The target is a putative pterin-4-alpha-carbinolamine dehydratase from Zhouia amylolytica. The site is a pair of strands and their adjoining loops, bordered by helices, where acidic side chains, hydrophobic surface and accessible backbone lie close together.

Target sequence: MSILSEDLIKIKLQELEYWDYIDGALHTSLDFKSFRDAFAMMTRIAFEAEAQNHHPDWSNVYNNLSIKLFTHDAGGVTEKDIKMATSIENIIKGE

The binder is a 113-residue nanobody, which starts as: DVQLQASGGGSVQAGGSLRLSCVASQNVSSFSTLGWYRQVPGSQRERVALIFLDIIDYAGSVEGRFTISRDNAKNSIYLQMNNLKPEDSAVYYCRARKRPSYWGQGTQVTVSS

A model of the two together, with the target as the first chain:
């Protein structure tokens, strides 16, 4: 498991609408219609994170969900982060 | 629907400066990401600068020369471009994202050697 280069990360993110590479991590911030919708989305993401054994650093304030993906053991962004970001993207777009 | 209107492009000699502006139809503080991208014909659009929740990030090729900023009172984002190089010639697009993304129509920057 190795840290991806910035160039490779940018290529992989070209297929994703909601993610940016900032300060060594993948970031998104999502607004929902309500706290209920934001929390429901967090729950769906939590099940995926458990299935992949890769968990986000995230926060929720009312209808906003901010998510940071980073591989602590590697000290940077790895394929695990890209995989999780892609899964989250598909969950969001399927809704 | 959100509309973004980009302006400020033009032709300048290498070493010169330009300031791009992008006016939004909604309050720019309501977007999670504000940014500038550029595209040369035949290439993919590349990120130049962005603001994410007060974090500012630049492409390595423009760091130290370009400055992104916003003015909430004018619903605008800006890109100050200094020490321009011919390699900076492109159509520049502003972006505002909060689900989904909204894009400006682009403004042409041409830098002559």

Residues are numbered sequentially along each chain, not by an antibody scheme. Every structure and every effect on binding here is computed rather than measured.

In the starting model, the binder's CDR2 covers the strands: L50 rests on target D20, I55 on target I22, and F52 across target I22, H27, T28 and S29. In CDR3, R95 and R97 hydrogen-bond to the backbone of the target's E17–Y18 loop, R97 forms a salt bridge with target D20, and R99 lies against target Y18, F32 and I92. This design is the first baseline, meaning the best design so far, on which each trial is built.

Trial 1 is D57L, in CDR2. If this mutation is engineered into the binder, the target is predicted to find it a far looser partner. The aspartate only grazes target Y21, yet with leucine the binder can no longer be placed reliably. Trading a charge for a hydrophobic group may be costly at an exposed position, but so light a contact does not explain the size of the loss.

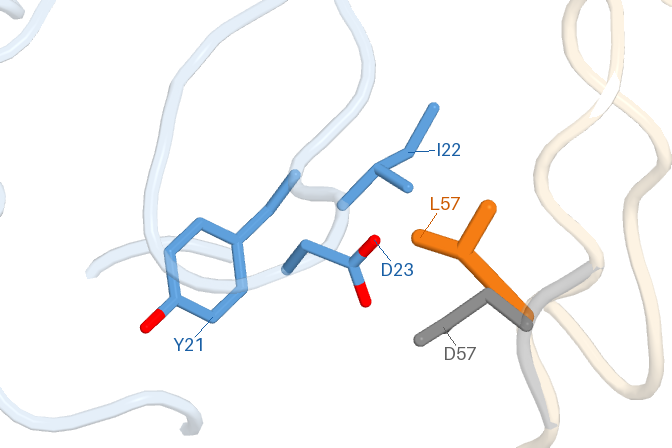
D57L laid onto the earlier design's pose, with the old side chain in gray, the new one in orange, and target Y21, I22 and D23 in blue. Each close-up shows one of several predicted models, with close polar atoms joined by dashes; the text counts only contacts that most of the models share.

Trial 2 combines L50G and D57G, both in CDR2. The variant is predicted to be a much worse binder than the baseline. Glycine removes both the leucine side chain that covers target D20 and the aspartate near target Y21, and no dependable binding mode emerges. Lost packing and a floppier backbone are both plausible causes, and the two mutations cannot be judged separately here.

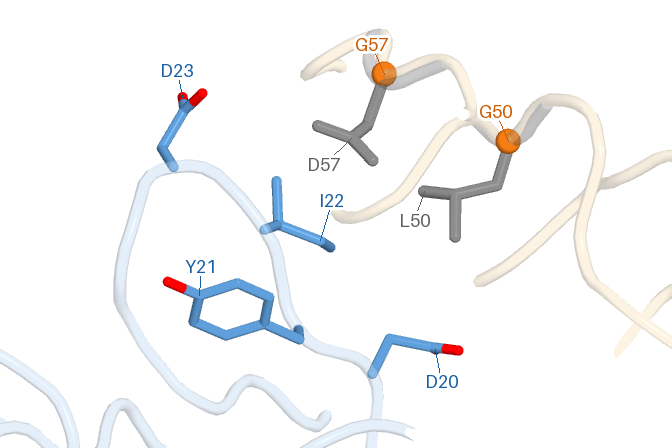
L50G and D57G laid onto the earlier design's pose, beside target D20, Y21, I22 and D23.

Trial 3 is T33S, in CDR1, and the computed verdict is beneficial. Threonine hardly reaches target D20, whereas serine hydrogen-bonds to it, perhaps because the hydroxyl turns more freely without the neighbouring methyl. Elsewhere, binder Q44 and R45 pick up target Q14 and binder L53 meets target S29, while binder S32 loses its hydrogen bond to the S29 backbone and binder R99 leaves target F32. T33S joins the baseline.

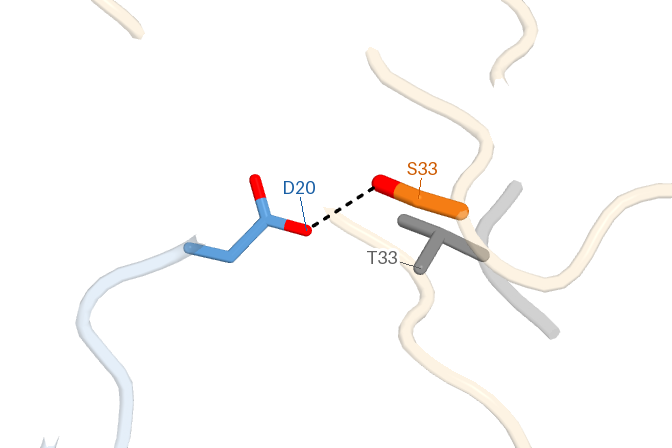
T33S shown with target D20.

Trial 4 is L50N. Under this mutation, interaction with the target is expected to be strongly disfavoured. The baseline's leucine lies against both target D20 and I22, and with asparagine the model finds no convincing placement. The two side chains are similar in size, which suggests that a polar amide cannot stand in for nonpolar surface here.

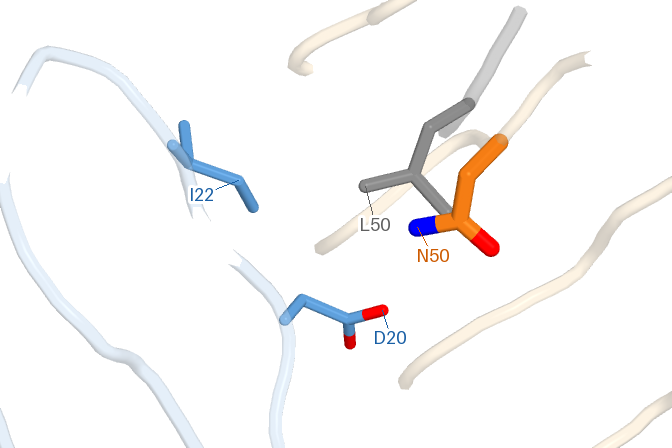
L50N shown with target D20 and I22.

Trial 5 incorporates R95I, in CDR3, which is predicted to reduce affinity. Arginine donates a hydrogen bond to the backbone of target E17, while isoleucine keeps no lasting contact, presumably because it is short and has no side-chain donor. Binder S32 and R99 gain packing against target S29 and F32 respectively, but that does not make up the difference, and R95 stays.

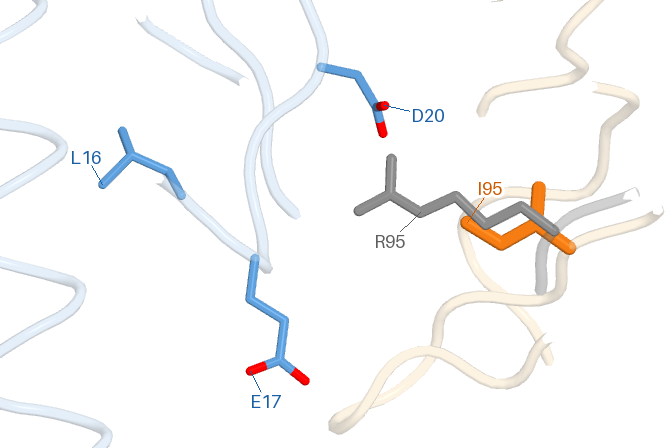
R95I shown with target L16, E17 and D20.

Trial 6 is P100G, also in CDR3. When it is modelled, the complex is stabilized. Proline only brushes target E17, and glycine does little more with E17 and Y18. Next door, however, binder R99 gains a hydrogen bond to the backbone of target D31, so releasing the proline's constraint may let the loop settle better. The binder's framework gives up its contacts with target Q14 and a salt bridge from R47 to target D20. The baseline now carries T33S and P100G.

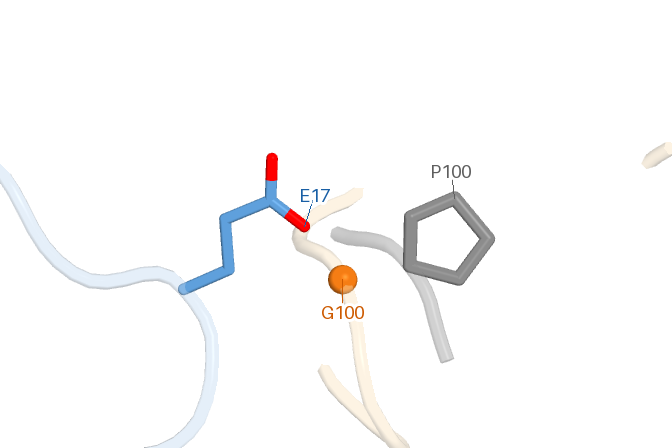
P100G shown with target E17.

Trial 7 is R97F, in CDR3. With this mutation built in, the target is expected to find the binder a much looser partner. R97 lies against target Y18, hydrogen-bonds to its backbone and pairs with the charge of target D20. Phenylalanine could in principle supply the packing but neither polar interaction, which probably explains why the variant has no well-defined position on the target.

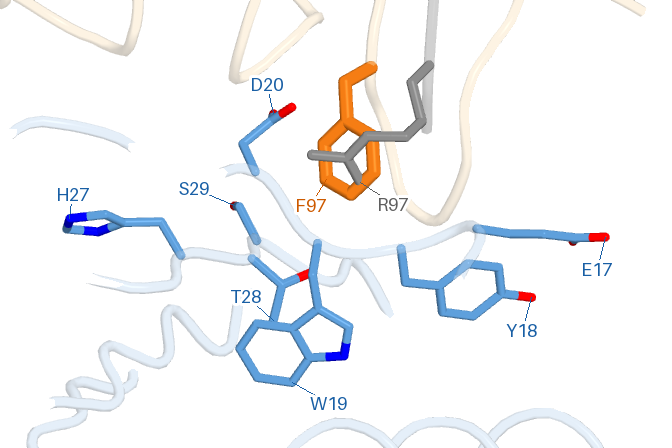
R97F shown with target E17 through D20 and H27 through S29.

Trial 8 pairs F52L with D57S in CDR2. The prediction is a far worse binder than the baseline. The F52 ring spans target I22, H27, T28 and S29, whereas D57 makes no persistent contact in this baseline, and the variant cannot be docked with any certainty. Leucine may be too small to bridge the two strands. Still, trial 1 shows that position 57 can matter with hardly any contact, so the loss cannot be pinned on F52L.

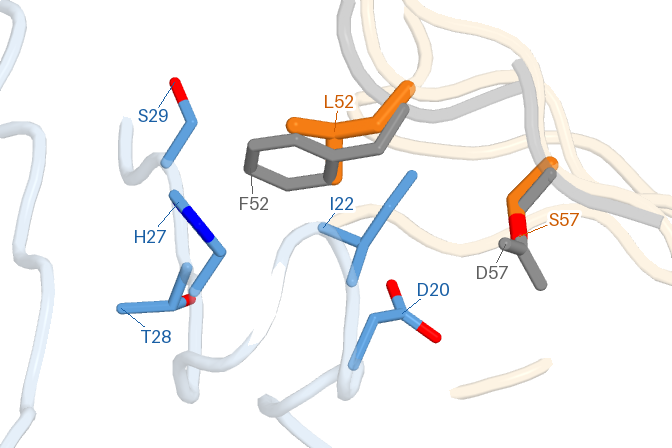
F52L and D57S laid onto the earlier design's pose, beside target D20, I22, H27, T28 and S29.

Trial 9 combines I55T in CDR2 with G100T in CDR3, and the computed verdict is favourable. T55 keeps the contact that isoleucine makes with target I22, and T100 settles against target E17, which glycine only skims. Binder R99 also gains target L30, while binder F52 loses target S29. The firmer contact at position 100 is a plausible source of the gain, though this trial alone cannot separate the mutations. Both enter the baseline.

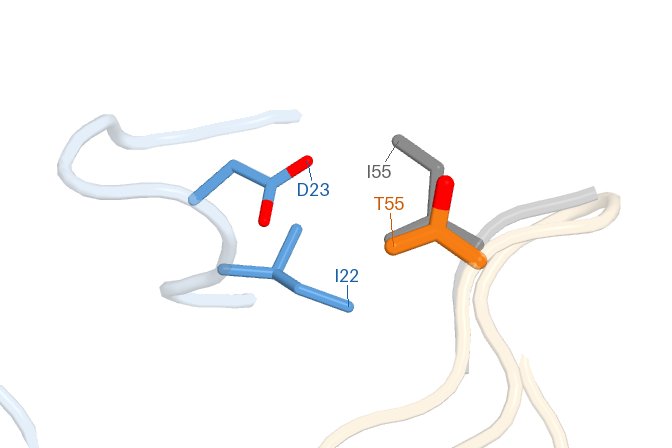
I55T shown with target I22 and D23.

Trial 10 is L50V, under which the modelled interaction is strongly disfavoured. Leucine reaches target D20 and I22, but valine, a carbon shorter, makes only glancing contact with D20. The surroundings shift too: binder R47 moves its hydrogen bond from the backbone of target Y21 to that of W19, and binder D57 comes off target I22. Taken with the asparagine and glycine variants, this suggests that position 50 needs leucine's reach and shape as well as its hydrophobicity.

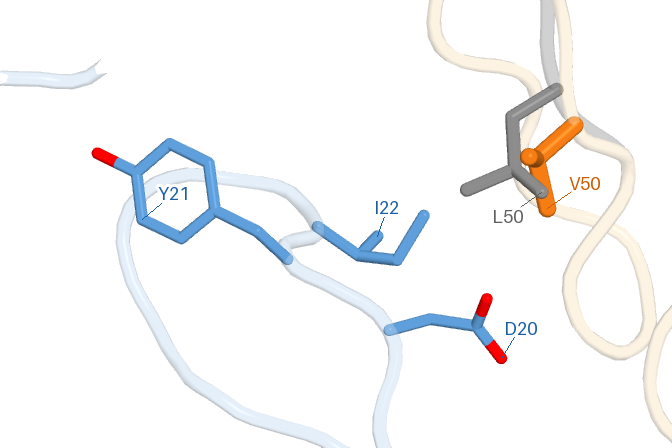
L50V shown with target D20, Y21 and I22.

Trial 11 incorporates D57E, which is predicted to leave affinity about the same. The aspartate now rests on target I22, close to the like charge of target E6. Glutamate keeps the I22 contact and adds a hydrogen bond to the backbone of target D23, to no clear benefit, so D57 stays. Unlike the earlier replacements here, it preserves the carboxylate, which may be why it is tolerated.

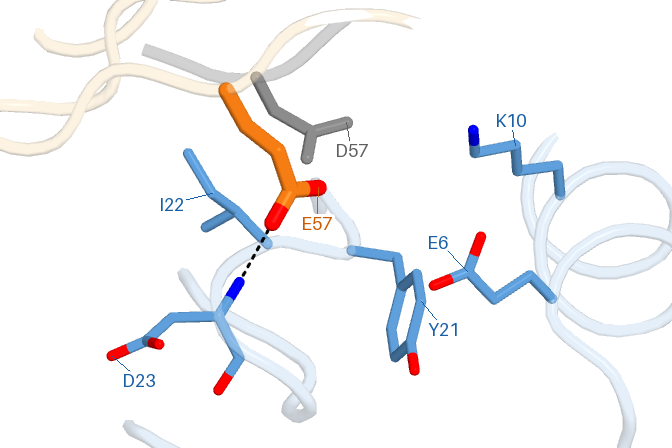
D57E shown with target E6, K10, Y21, I22 and D23.

Trial 12 is the reversion T55I. When it is modelled, the complex is essentially unaffected. Both side chains sit against target I22, and isoleucine's added contact with target D23 makes no evident difference. Because the variant retains T100, it points to G100T as the useful part of trial 9. The baseline keeps T55.

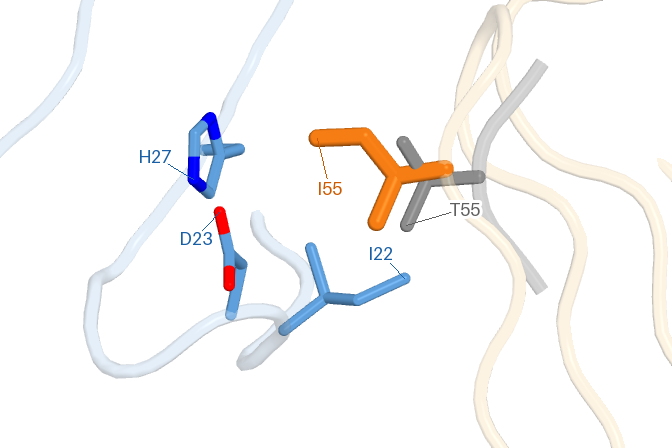
T55I shown with target I22, D23 and H27.

Trial 13 pairs I56W in CDR2 with R99K in CDR3. If both are engineered in, the target is predicted to find the binder a far looser partner. I56 has only a faint contact with target I22, and tryptophan holds none. Lysine stays on target Y18 and reaches I92, but lacks arginine's contact with target L30 and its hydrogen bond to the D31 backbone. Losing the guanidinium group may be the cost, although the bulky tryptophan could also disturb CDR2.

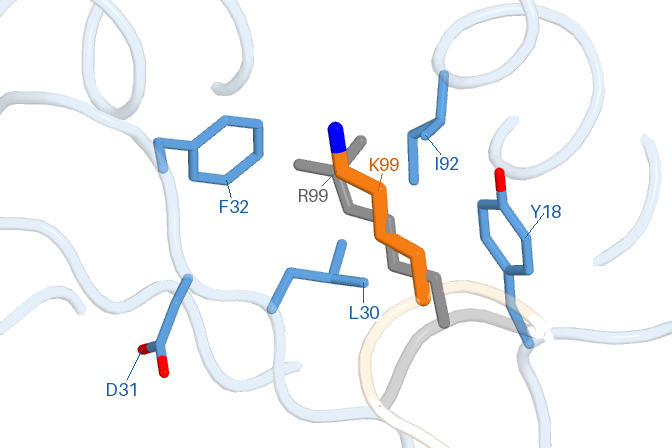
R99K shown with target Y18, L30, D31, F32 and I92.

Trial 14 is S30I, in CDR1, and the computed verdict is inconsequential. Neither serine nor isoleucine engages the target in a sustained way, so the added hydrophobic surface apparently has nothing to bury itself against. The mutation is not carried forward.

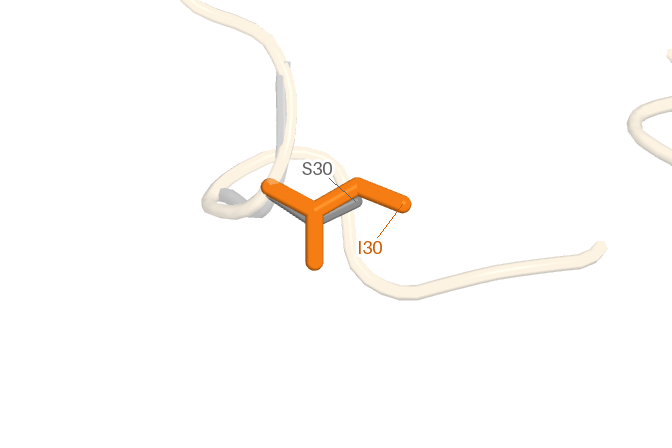
S30I, with no target residue near enough to be drawn.

Trial 15 is L34I, also in CDR1. Under this mutation, the interaction is expected to be largely unaffected. Neither isomer makes a stable contact with the target, and although binder F52 regains target S29, that brings no clear advantage. L34 remains in the baseline.

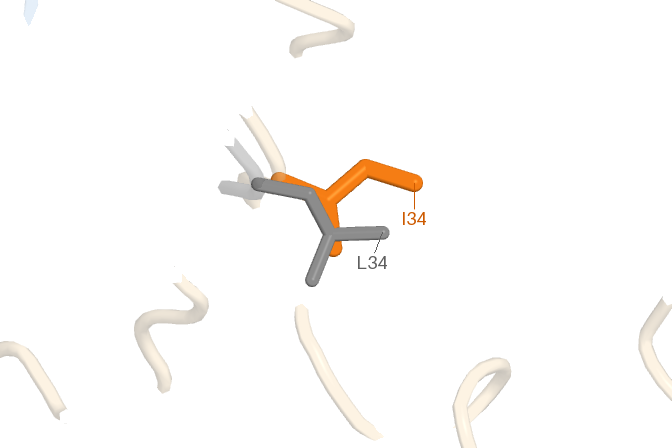
L34I, with no target residue within drawing distance.

Trial 16 incorporates S101A, in CDR3, which is not predicted to alter affinity appreciably. Serine just brushes target E17 and alanine drops that contact, while binder T100 switches from resting against E17 to hydrogen-bonding with it. The serine hydroxyl looks dispensable, but removing it gains nothing and the baseline is unchanged.

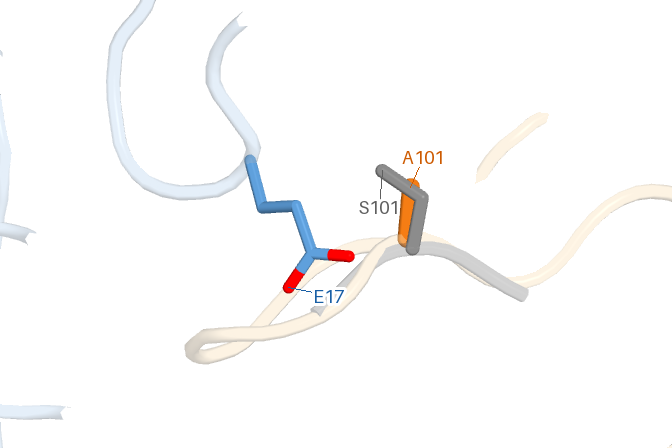
S101A shown with target E17.

Trial 17 brings T55I and D57E together. When the pair is modelled, the complex is about as stable as the baseline. Both residues keep target I22, with I55 also touching target D23 and E57 hydrogen-bonding to its backbone, though E57 remains near the negative charge of target E6. Mutations that are neutral separately stay neutral together despite the added contacts, and neither is adopted.

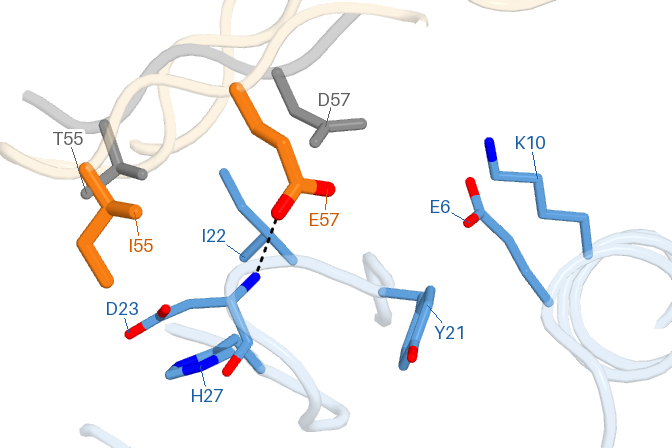
T55I and D57E shown with target E6, K10, Y21, I22, D23 and H27.

Trial 18 is T100Y. With tyrosine engineered in, the target is expected to find the binder a much looser partner. Threonine sits against target E17, whereas the larger ring only skims E17 and Y18. Binder R99 also loses the hydrogen bond to the target's D31 backbone that appears in trial 6. A reasonable inference is that this loop seats best with a small residue at position 100, and less well with a bulky or rigid one.

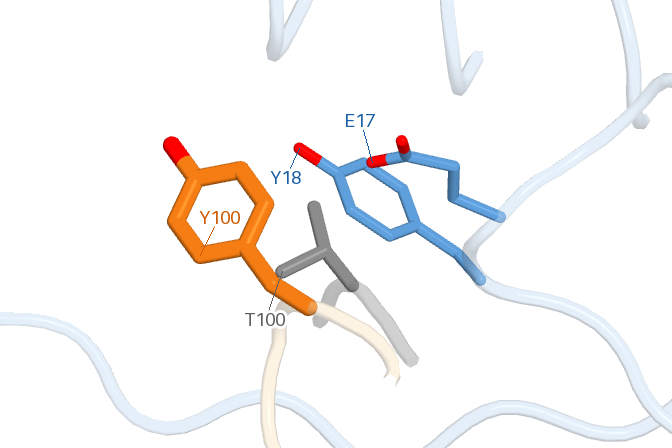
T100Y shown with target E17 and Y18.

Trial 19 is S32E, in CDR1. The variant is predicted to be a far worse binder than the baseline. Serine scarcely meets target S29, while glutamate lies against it and hydrogen-bonds to its backbone. Binder R47 and S101 gain contacts too, but binder F52 loses target T28 and binder T100 loses its packing against target E17. Those losses, or the extra negative charge near an already acidic site, may outweigh the gains, though the contacts do not settle it.

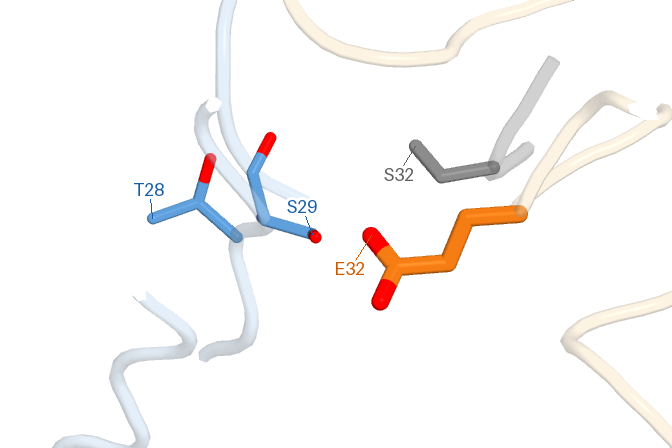
S32E shown with target T28 and S29.

The best design overall is the one from trial 9, which differs from the start by T33S, I55T and P100T. It is predicted to bind far better than the starting nanobody, and its interface is modelled with confidence.

Final sequence: DVQLQASGGGSVQAGGSLRLSCVASQNVSSFSSLGWYRQVPGSQRERVALIFLDTIDYAGSVEGRFTISRDNAKNSIYLQMNNLKPEDSAVYYCRARKRTSYWGQGTQVTVSS

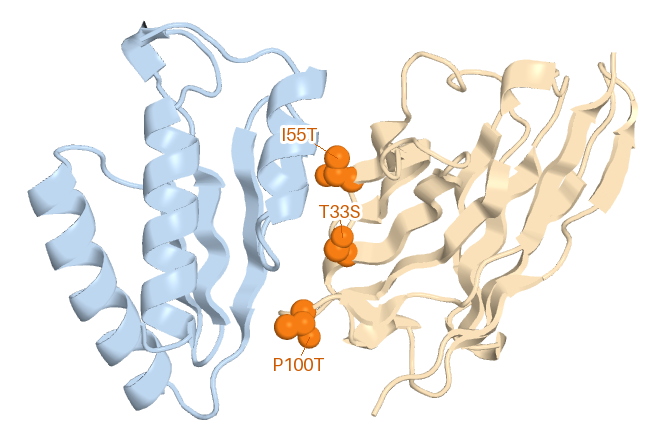
The whole final complex, with the target in pale blue, the binder in pale orange, and the side chains changed by T33S, I55T and P100T as orange spheres.

What the predictions favour against this target is a binder that surrounds target D20 with polar partners and covers the neighbouring I22 with nonpolar surface. In the final model, binder S33 hydrogen-bonds to D20, and binder R95 and R97 form salt bridges with it. Binder R97 and R99 also lie along target Y18 and bond to the target's backbone, so arginine is the side chain to keep at all three CDR3 positions. In CDR2, the predictions favour leucine at 50 and the phenylalanine at 52 that spans the strands, with the caveat that F52 and R99 are only ever changed alongside another residue.

Around that core, the models prefer a compact threonine at binder position 100 and an acidic residue at 57, although the contacts do not explain the latter. Position 55 accepts threonine or isoleucine, and positions 30, 34 and 101 tolerate the substitutions tried. The changes to avoid are a shorter or polar side chain at 50, hydrophobic replacements at 57, 95 or 97, a large aromatic at 100, and glutamate at 32.